# Editing a nanobody against a putative pre-16S rRNA nuclease

The starting design was a nanobody (VHH) modelled against a putative pre-16S rRNA nuclease from unclassified Candidatus Peregrinibacteria. The target sequence may represent one domain of that protein.

Target: MHIQRKERILALDPGSRQTGVAFFDPKVGFAIPLDTLQHSSSEECIRFILQILQERPVERLLVGMPYLPDGSKGEQARKTEQFIQMLQNTLSIPIEAFDERYSSFSTQSDPHAGAACALLSCWLEKEY

Starting design: QVQLVESGGGLVQAGGSLRLSCAASGFTSEILAMAWYRQAPGKEREWVAAITMKRGSTKYADSVKGRFTISRDNAKNTVYLQMNSLKPEDTAVYYCYVLANSDYWGQGTQVTVSA

The predicted pose of the binder on its target:
Amino acid sequence: MHIQRKERILALDPGSRQTGVAFFDPKVGFAIPLDTLQHSSSEECIRFILQILQERPVERLLVGMPYLPDGSKGEQARKTEQFIQMLQNTLSIPIEAFDERYSSFSTQSDPHAGAACALLSCWLEKEY
Amino acid sequence: QVQLVESGGGLVQAGGSLRLSCAASGFTSEILAMAWYRQAPGKEREWVAAITMKRGSTKYADSVKGRFTISRDNAKNTVYLQMNSLKPEDTAVYYCYVLANSDYWGQGTQVTVSA
């Protein structure tokens, strides 16, 4: 039942001004918090993500979806959908939304990158 | 000038111990994690243990949990594998892997565990 993971994955915990970033390489075997991006727009955030991808190519991008507790989409979820569409128009790799309600809390040392890492870790447990 | 220097391999009796080292130098990008792999004759290279450099988080293959300990020294960019209670099944070439901006592999060090 242990499935050996083959894909490198970048995970994003998007926010309006800060985006947490985590990374998984199967040769390491678990998710690593990578960075917290400071940005003033989705366009700026995507430029930073492109720079990261040039240095660390991945086969999949995971984006946290901030549903409301009842499962409906609020303003933040709709902004995240628009962000995903911009990513899809820019990138050729698969982009997957993941429900943030099921992820662990972030670490205290880097709560934004830690949240992205928790989301990626949760996804890996379910999907691999 | 990237260099990975592995050391500490050798011949040891079953039940014995060895300590492997992998020193990384010449990296211009941040080292995120280091890992040990091993390959026995006629088998696929298999993952053994990994550690993140900044936080020191570790993970082990089930076959070595409780016997092997991975640790790091960030000042030296060095990772260690303390191997206790060695079994003949642990006989392999042990490879250091470094995750930075790309994949980096060491040349390997032989570990032989005699019955």
């Amino acid at each position: 039942m242990h499935i050996q993971r083959k894909e490198r994955i970048l995970a994003l915990d998007p926010g309006s001004r800060q985006t947490g970033v985590a990374f998984f390489d199967p040769k390491v075997g678990f998710a690593i918090p990578l960075d917290t991006l400071q940005h003033s727009s989705s366009e700026e955030c995507i430029r930073f993500i492109l720079q990261i991808l040039q240095e660390r190519p991945v086969e999949r991008l995971l984006v946290g979806m901030p549903y409301l507790p009842d499962g409906s989409k609020g303003e933040q979820a709709r902004k995240t959908e628009q962000f995903i569409q911009m990513l899809q128009n820019t990138l050729s790799i698969p982009i997957e939304a993941f429900d943030e309600r099921y992820s662990s809390f972030s670490t205290q040392s880097d709560p934004h990158a830690g949240a992205a890492c928790a989301l990626l870790s949760c996804w890996l447990e379910k999907e691999y | 000038q990237v260099q990975l220097v592995e050391s500490g391999g050798g011949l040891v009796q079953a039940g014995g111990s060895l300590r492997l080292s992998c020193a990384a130098s010449g990296f211009t990008s941040e080292i995120l994690a280091m890992a040990w792999y091993r390959q026995a004759p006629g088998k696929e290279r298999e993952w053994v243990a990994a550690i993140t450099m900044k936080r020191g988080s570790t993970k082990y293959a089930d076959s070595v949990k409780g016997r092997f300990t991975i640790s790091r020294d960030n000042a030296k960019n060095t990772v260690y594998l303390q191997m206790n209670s060695l079994k003949p099944e642990d006989t392999a070439v042990y490879y250091c892997y470094v995750l930075a901006n790309s994949d980096y592999w060491g040349q390997g060090t032989q570990v032989t565990v005699s019955a």

The nanobody sat around a target loop running from Asp25 to Phe30. Its Tyr37, Tyr97, Asp103 and Trp105 surrounded target Lys27, while its Ala33, Ala50 and Leu99 met target Val28. The second complementarity-determining region (CDR2) lay against target Phe30 and Ile32, and CDR1 and CDR3 reached target Arg56.

All structures and outcomes here are computed predictions, untested by experiment. Residues are numbered sequentially along each chain, without an antibody numbering scheme. Each round edited the binder's parent sequence, meaning the best design up to that point, and was judged against it.

## Around target Lys27 and Val28

Round 1 made the edit Asp103→Phe in CDR3. The aspartate had formed a salt bridge with target Lys27, while lying near the like charge of target Asp25. The edit was predicted to disfavor binding strongly and was dropped. The variant could not be placed reliably on the target. A large aromatic ring may have suited this charged spot poorly, even though it removed a possible repulsion.

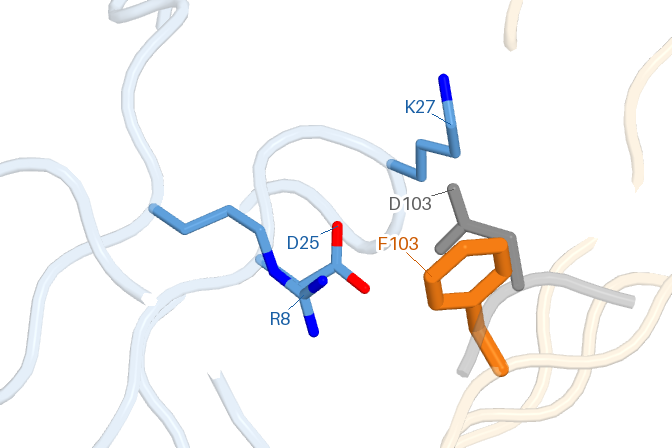
Asp103→Phe near target Arg8, Asp25 and Lys27, with the old side chain gray, the new one orange and target residues blue. Only one of the repeated predictions is pictured each time, with dashes for its possible hydrogen bonds; the text follows the consensus of the predictions, so the two can differ.

Round 2 tried Ala50→Trp in CDR2, where the alanine had rested against target Val28. This rendered the binder far less potent in the prediction, and the parent sequence stayed. No dependable complex emerged, plausibly because an indole could not fit where a methyl group already reached the target.

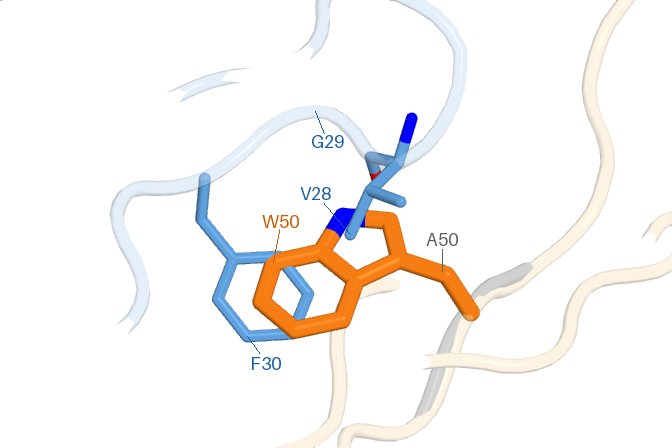
Ala50→Trp laid onto the earlier pose, beside target Val28, Gly29 and Phe30.

Round 3 combined Ala50→Gln, at the same contact with target Val28, and Tyr97→Asp, replacing a CDR3 ring that lay against target Lys27. The parent sequence remained by far the better predicted binder. The variant's placement was uncertain. Crowding at position 50 or loss of the ring could have been responsible, but the possibility of pairing an aspartate with the lysine evidently did not rescue it.

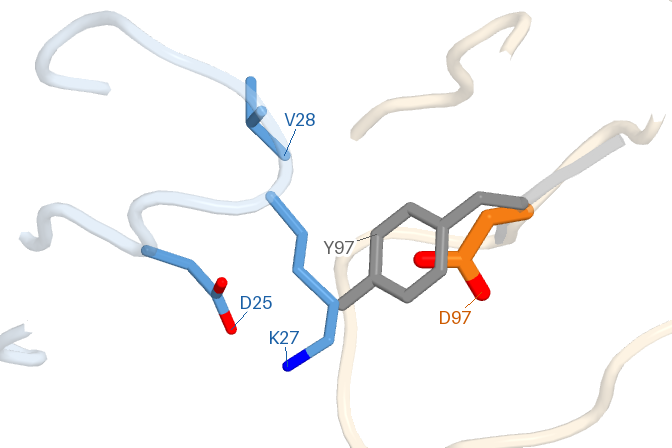
Tyr97→Asp laid onto the earlier pose, near target Asp25, Lys27 and Val28.

Round 4 altered that tyrosine alone, with Tyr97→Ser at the contact with target Lys27. The binder was now predicted to bind much less readily, and the edit was discarded. Again no binding arrangement was convincing. Serine kept a hydroxyl but probably lacked the reach and broad surface to support the lysine's long side chain.

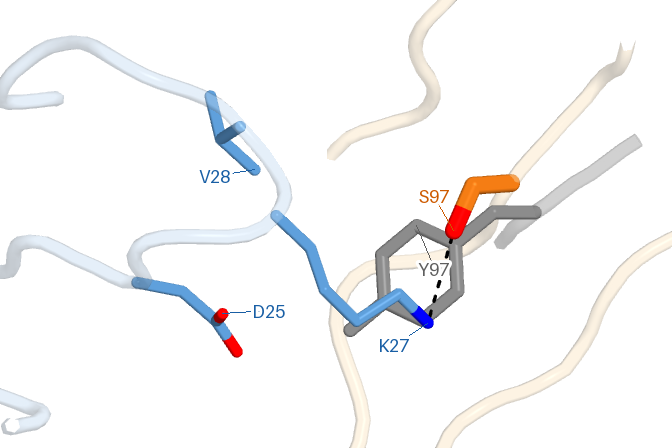
Tyr97→Ser near target Asp25, Lys27 and Val28.

Round 5 paired Ala33→Pro in CDR1 with Tyr97→Phe, at residues that had touched target Val28 and Lys27, respectively. With both edits, the binder was expected to bind far worse, so neither was kept. The model found no trustworthy fit. Proline may have distorted the backbone, or the tyrosine's hydroxyl may have mattered alongside its ring. The pair could not distinguish these explanations.

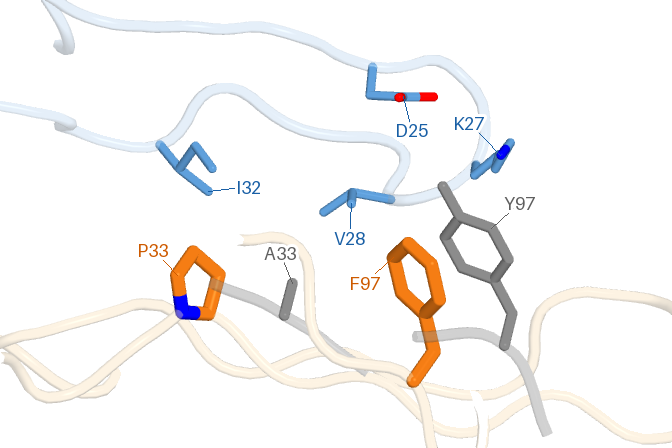
Ala33→Pro and Tyr97→Phe with target Asp25, Lys27, Val28 and Ile32.

## The CDR3 loop

Round 6 introduced Ser102→Pro at a position with no lasting target contact. Predicted binding improved, and the variant became the parent sequence. The proline made no steady contact either. Binder Asp103 lost its packing and salt bridge with target Lys27, and binder Ala100 lost a backbone hydrogen bond to target Arg56. The contacts therefore did not explain the gain, although proline may have held the loop in a useful shape. The salt bridge appeared dispensable, suggesting that its loss alone did not account for round 1.

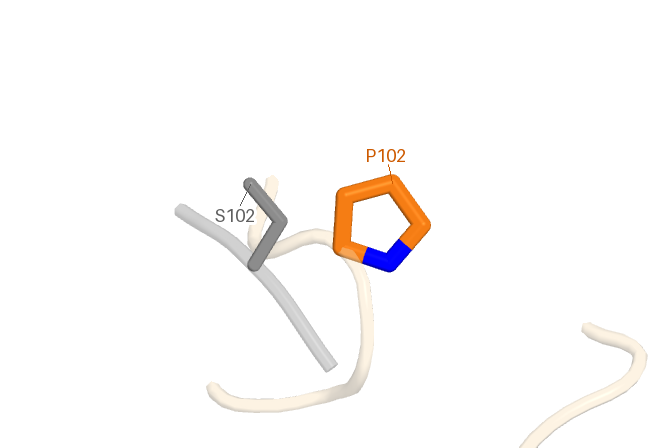
Ser102→Pro, with no target residue close enough to be drawn.

Round 7 made Ala100→Asp, where the alanine now only grazed target Arg56. The edit was predicted to disfavor binding and was not retained. The aspartate also just brushed the arginine, although binder Asp103 regained its salt bridge with target Lys27. The new carboxylate may have given up contact with water without finding a firm partner.

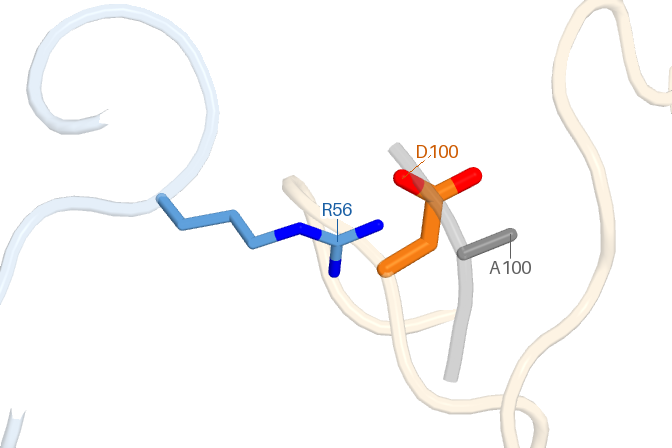
Ala100→Asp beside target Arg56.

## CDR2 and the surface around target Phe30

Round 8 tested Thr52→Met, replacing a side chain that lay against target Phe30 and Ile32. The modelled binder was neither more nor less potent, so threonine stayed. Methionine kept both contacts and reached target Pro33, while binder Tyr97 picked up target Val28. The position apparently had room for a flexible chain, but the extra contact brought no clear benefit.

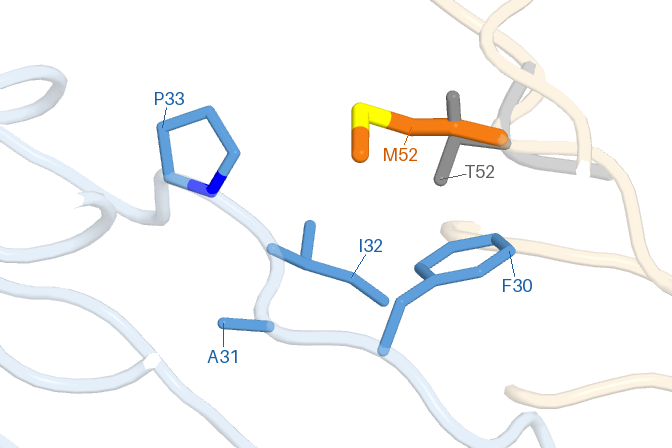
Thr52→Met with target Phe30, Ala31, Ile32 and Pro33.

Round 9 joined Ala50→Leu to Lys59→Phe. The alanine had touched target Val28, and the lysine had lain against target Phe30 and hydrogen-bonded to the backbone of target Gly29. The parent sequence was predicted to be much the better binder and was retained.

The nanobody shifted on the target. Its Leu50 met target Val28 and Phe30, its Phe59 met target Phe30 and Pro33, and its Lys54 formed a salt bridge with target Asp35. However, the hydrogen bond to target Gly29 was gone, as was the one from binder Trp47 to the backbone of target Val28. Added bulk may have displaced the loop from its polar anchors, though neither edit was tested alone.

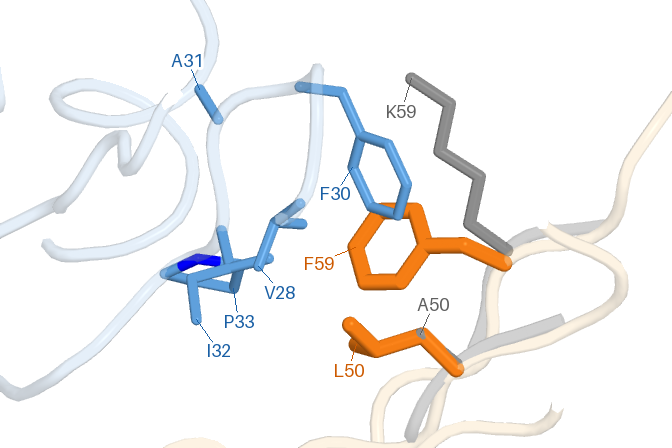
Ala50→Leu and Lys59→Phe with target Val28, Phe30, Ile32 and Pro33, the old binder laid onto the new pose.

Round 10 combined Thr52→Ser and Ser57→Phe. The threonine had contacted target Phe30 and Ile32, whereas the serine by now scarcely reached target Phe30. The binder was predicted to bind more readily, and both edits entered the parent sequence. Binder Ser52 kept only the contact with target Phe30, and binder Phe57 settled against the same ring. Aromatic packing, perhaps eased by a smaller neighbor, was a plausible reason, but the credit belonged to the pair.

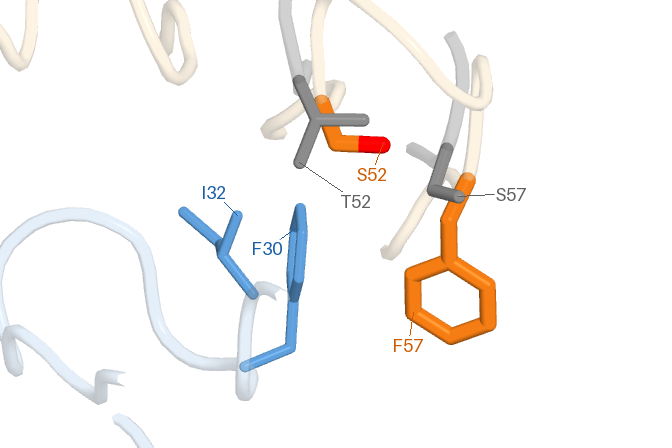
Thr52→Ser and Ser57→Phe beside target Phe30 and Ile32.

Round 11 made Met53→Leu, at a residue without persistent target contact. The binder was expected to bind about equally well, and methionine was kept. Leucine did not engage the target either, so the exchange of hydrophobic side chains probably left the interface much as it was.

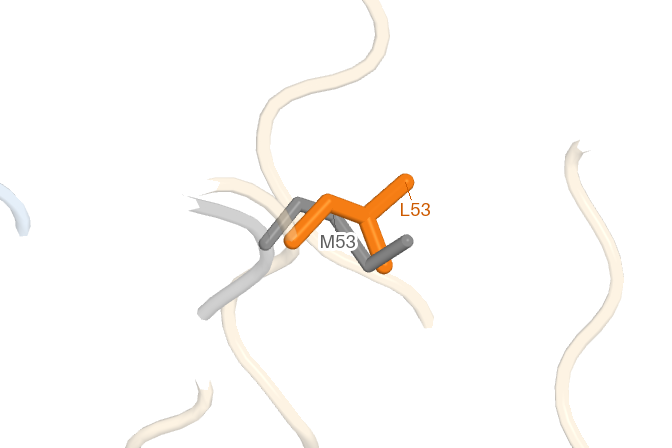
Met53→Leu, with no target residue within drawing distance.

Round 12 tried Arg55→Ile, where the arginine had leaned on target Pro33. Predicted binding remained comparable, and the parent sequence was unchanged. Isoleucine preserved the contact, suggesting that it did not depend on a positive charge.

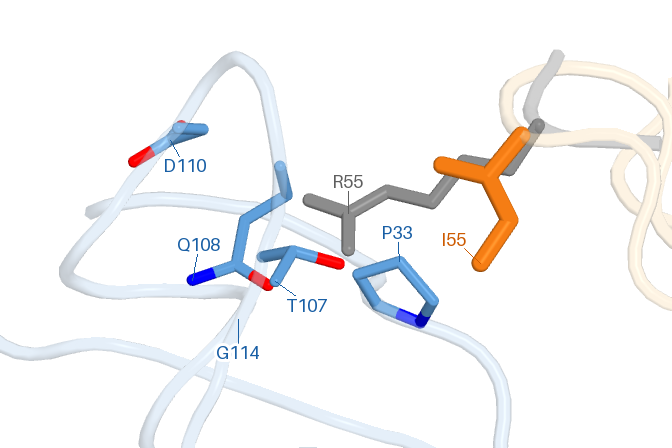
Arg55→Ile near target Pro33, Gln108 and Asp110.

## Contacts along the target strands

Round 13 paired Leu32→Asp in CDR1 with Leu99→Phe in CDR3. Binder Leu32 had touched target Leu34 and Arg56, and binder Leu99 had nestled against target Phe23, Asp25 and Val28. Together the edits were predicted to disfavor binding heavily, and both were dropped. No reliable complex was obtained. A charge beside the target's leucine, an oversized ring at position 99, or both may have disrupted the fit.

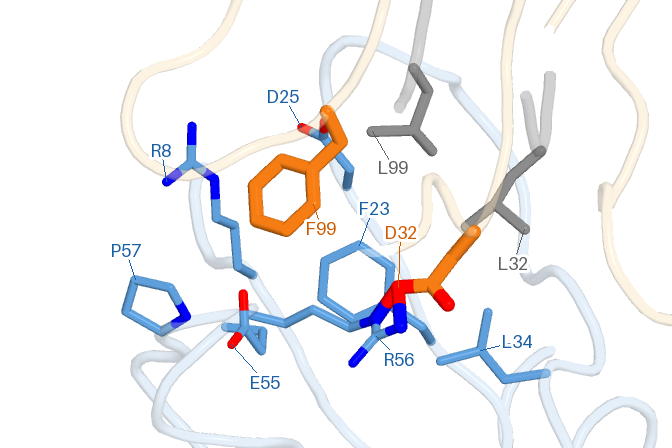
Leu32→Asp and Leu99→Phe with target Phe23, Asp25, Leu34 and Arg56.

Round 14 combined Ser52→Ile and Arg55→Leu, at residues touching target Phe30 and Pro33, respectively. The pair rendered the modelled binder less potent and was set aside. Binder Ile52 added a contact with target Ile32 and binder Leu55 stayed on target Pro33, but binder Phe57 lost target Phe30. The branched isoleucine may have crowded out the neighboring ring, although a contribution from the leucine could not be excluded.

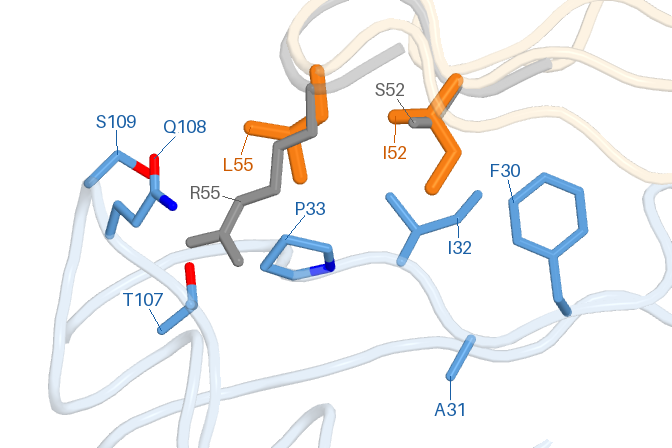
Ser52→Ile and Arg55→Leu with target Phe30, Ile32, Pro33 and Gln108.

Round 15 made Arg55→Asn, again at the contact with target Pro33. The variant outperformed the parent sequence as a predicted binder and replaced it. Asparagine kept the contact, while neighboring binder Lys54 now lay against target Ile32 and Leu34 and hydrogen-bonded to the Leu34 backbone. Since isoleucine had brought no gain, removing the charge seemed an insufficient explanation. Asparagine, which readily adopts turn conformations, may have let the loop bring the lysine to the strand.

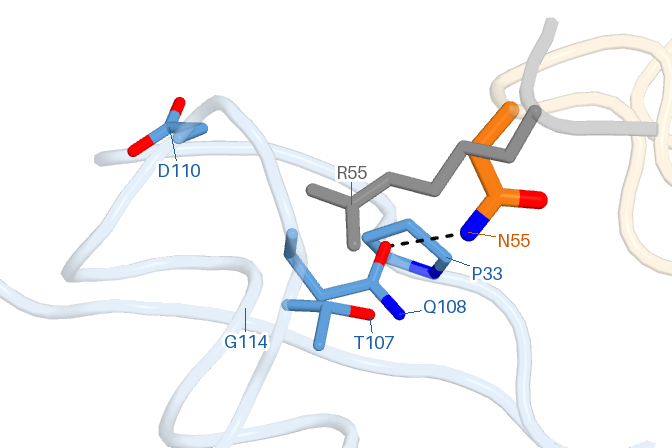
Arg55→Asn near target Pro33, Gln108 and Asp110.

## The interface as a whole

The best design overall carried Thr52→Ser, Arg55→Asn, Ser57→Phe and Ser102→Pro. It was predicted to bind far better than the starting design, and its interface was modelled with confidence.

Final design: QVQLVESGGGLVQAGGSLRLSCAASGFTSEILAMAWYRQAPGKEREWVAAISMKNGFTKYADSVKGRFTISRDNAKNTVYLQMNSLKPEDTAVYYCYVLANPDYWGQGTQVTVSA

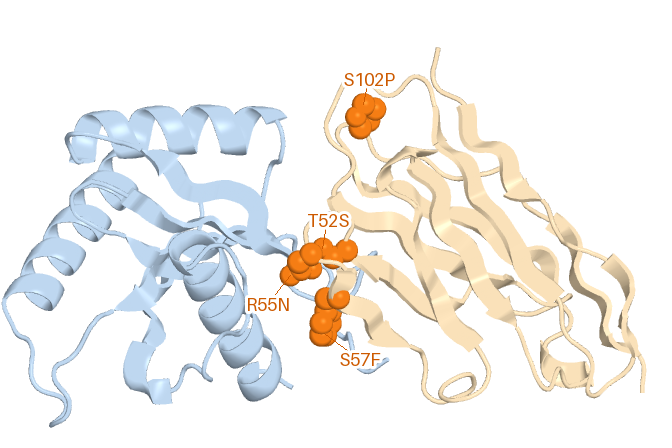
The final complex, with the target pale blue, the binder pale orange and side chains that differ from the start shown as orange spheres.

The predictions favored a close fit around target Lys27 and Val28. The lysine was flanked by the binder's aromatic Tyr37, Tyr97 and Trp105, and the valine by its small Ala33 and Ala50 and aliphatic Leu99. Binder Tyr37, Trp47 and Lys59 anchored the loop through hydrogen bonds to its backbone. Farther along, the favored arrangement placed a small residue at binder position 52 and an aromatic one at 57 against target Phe30, with binder Asn55 on target Pro33 and binder Leu32 and Lys54 against target Leu34. Proline was preferred to serine at binder position 102, despite making no steady contact.

The predictions argued against enlarging binder Ala50, replacing Tyr97, putting an aromatic ring at 103 or an acid at 100, and changing Leu32 and Leu99 together. Extra hydrophobic contacts or salt bridges were no assurance of better predicted binding, particularly when they came at the expense of the backbone hydrogen bonds or the aromatic contact with target Phe30.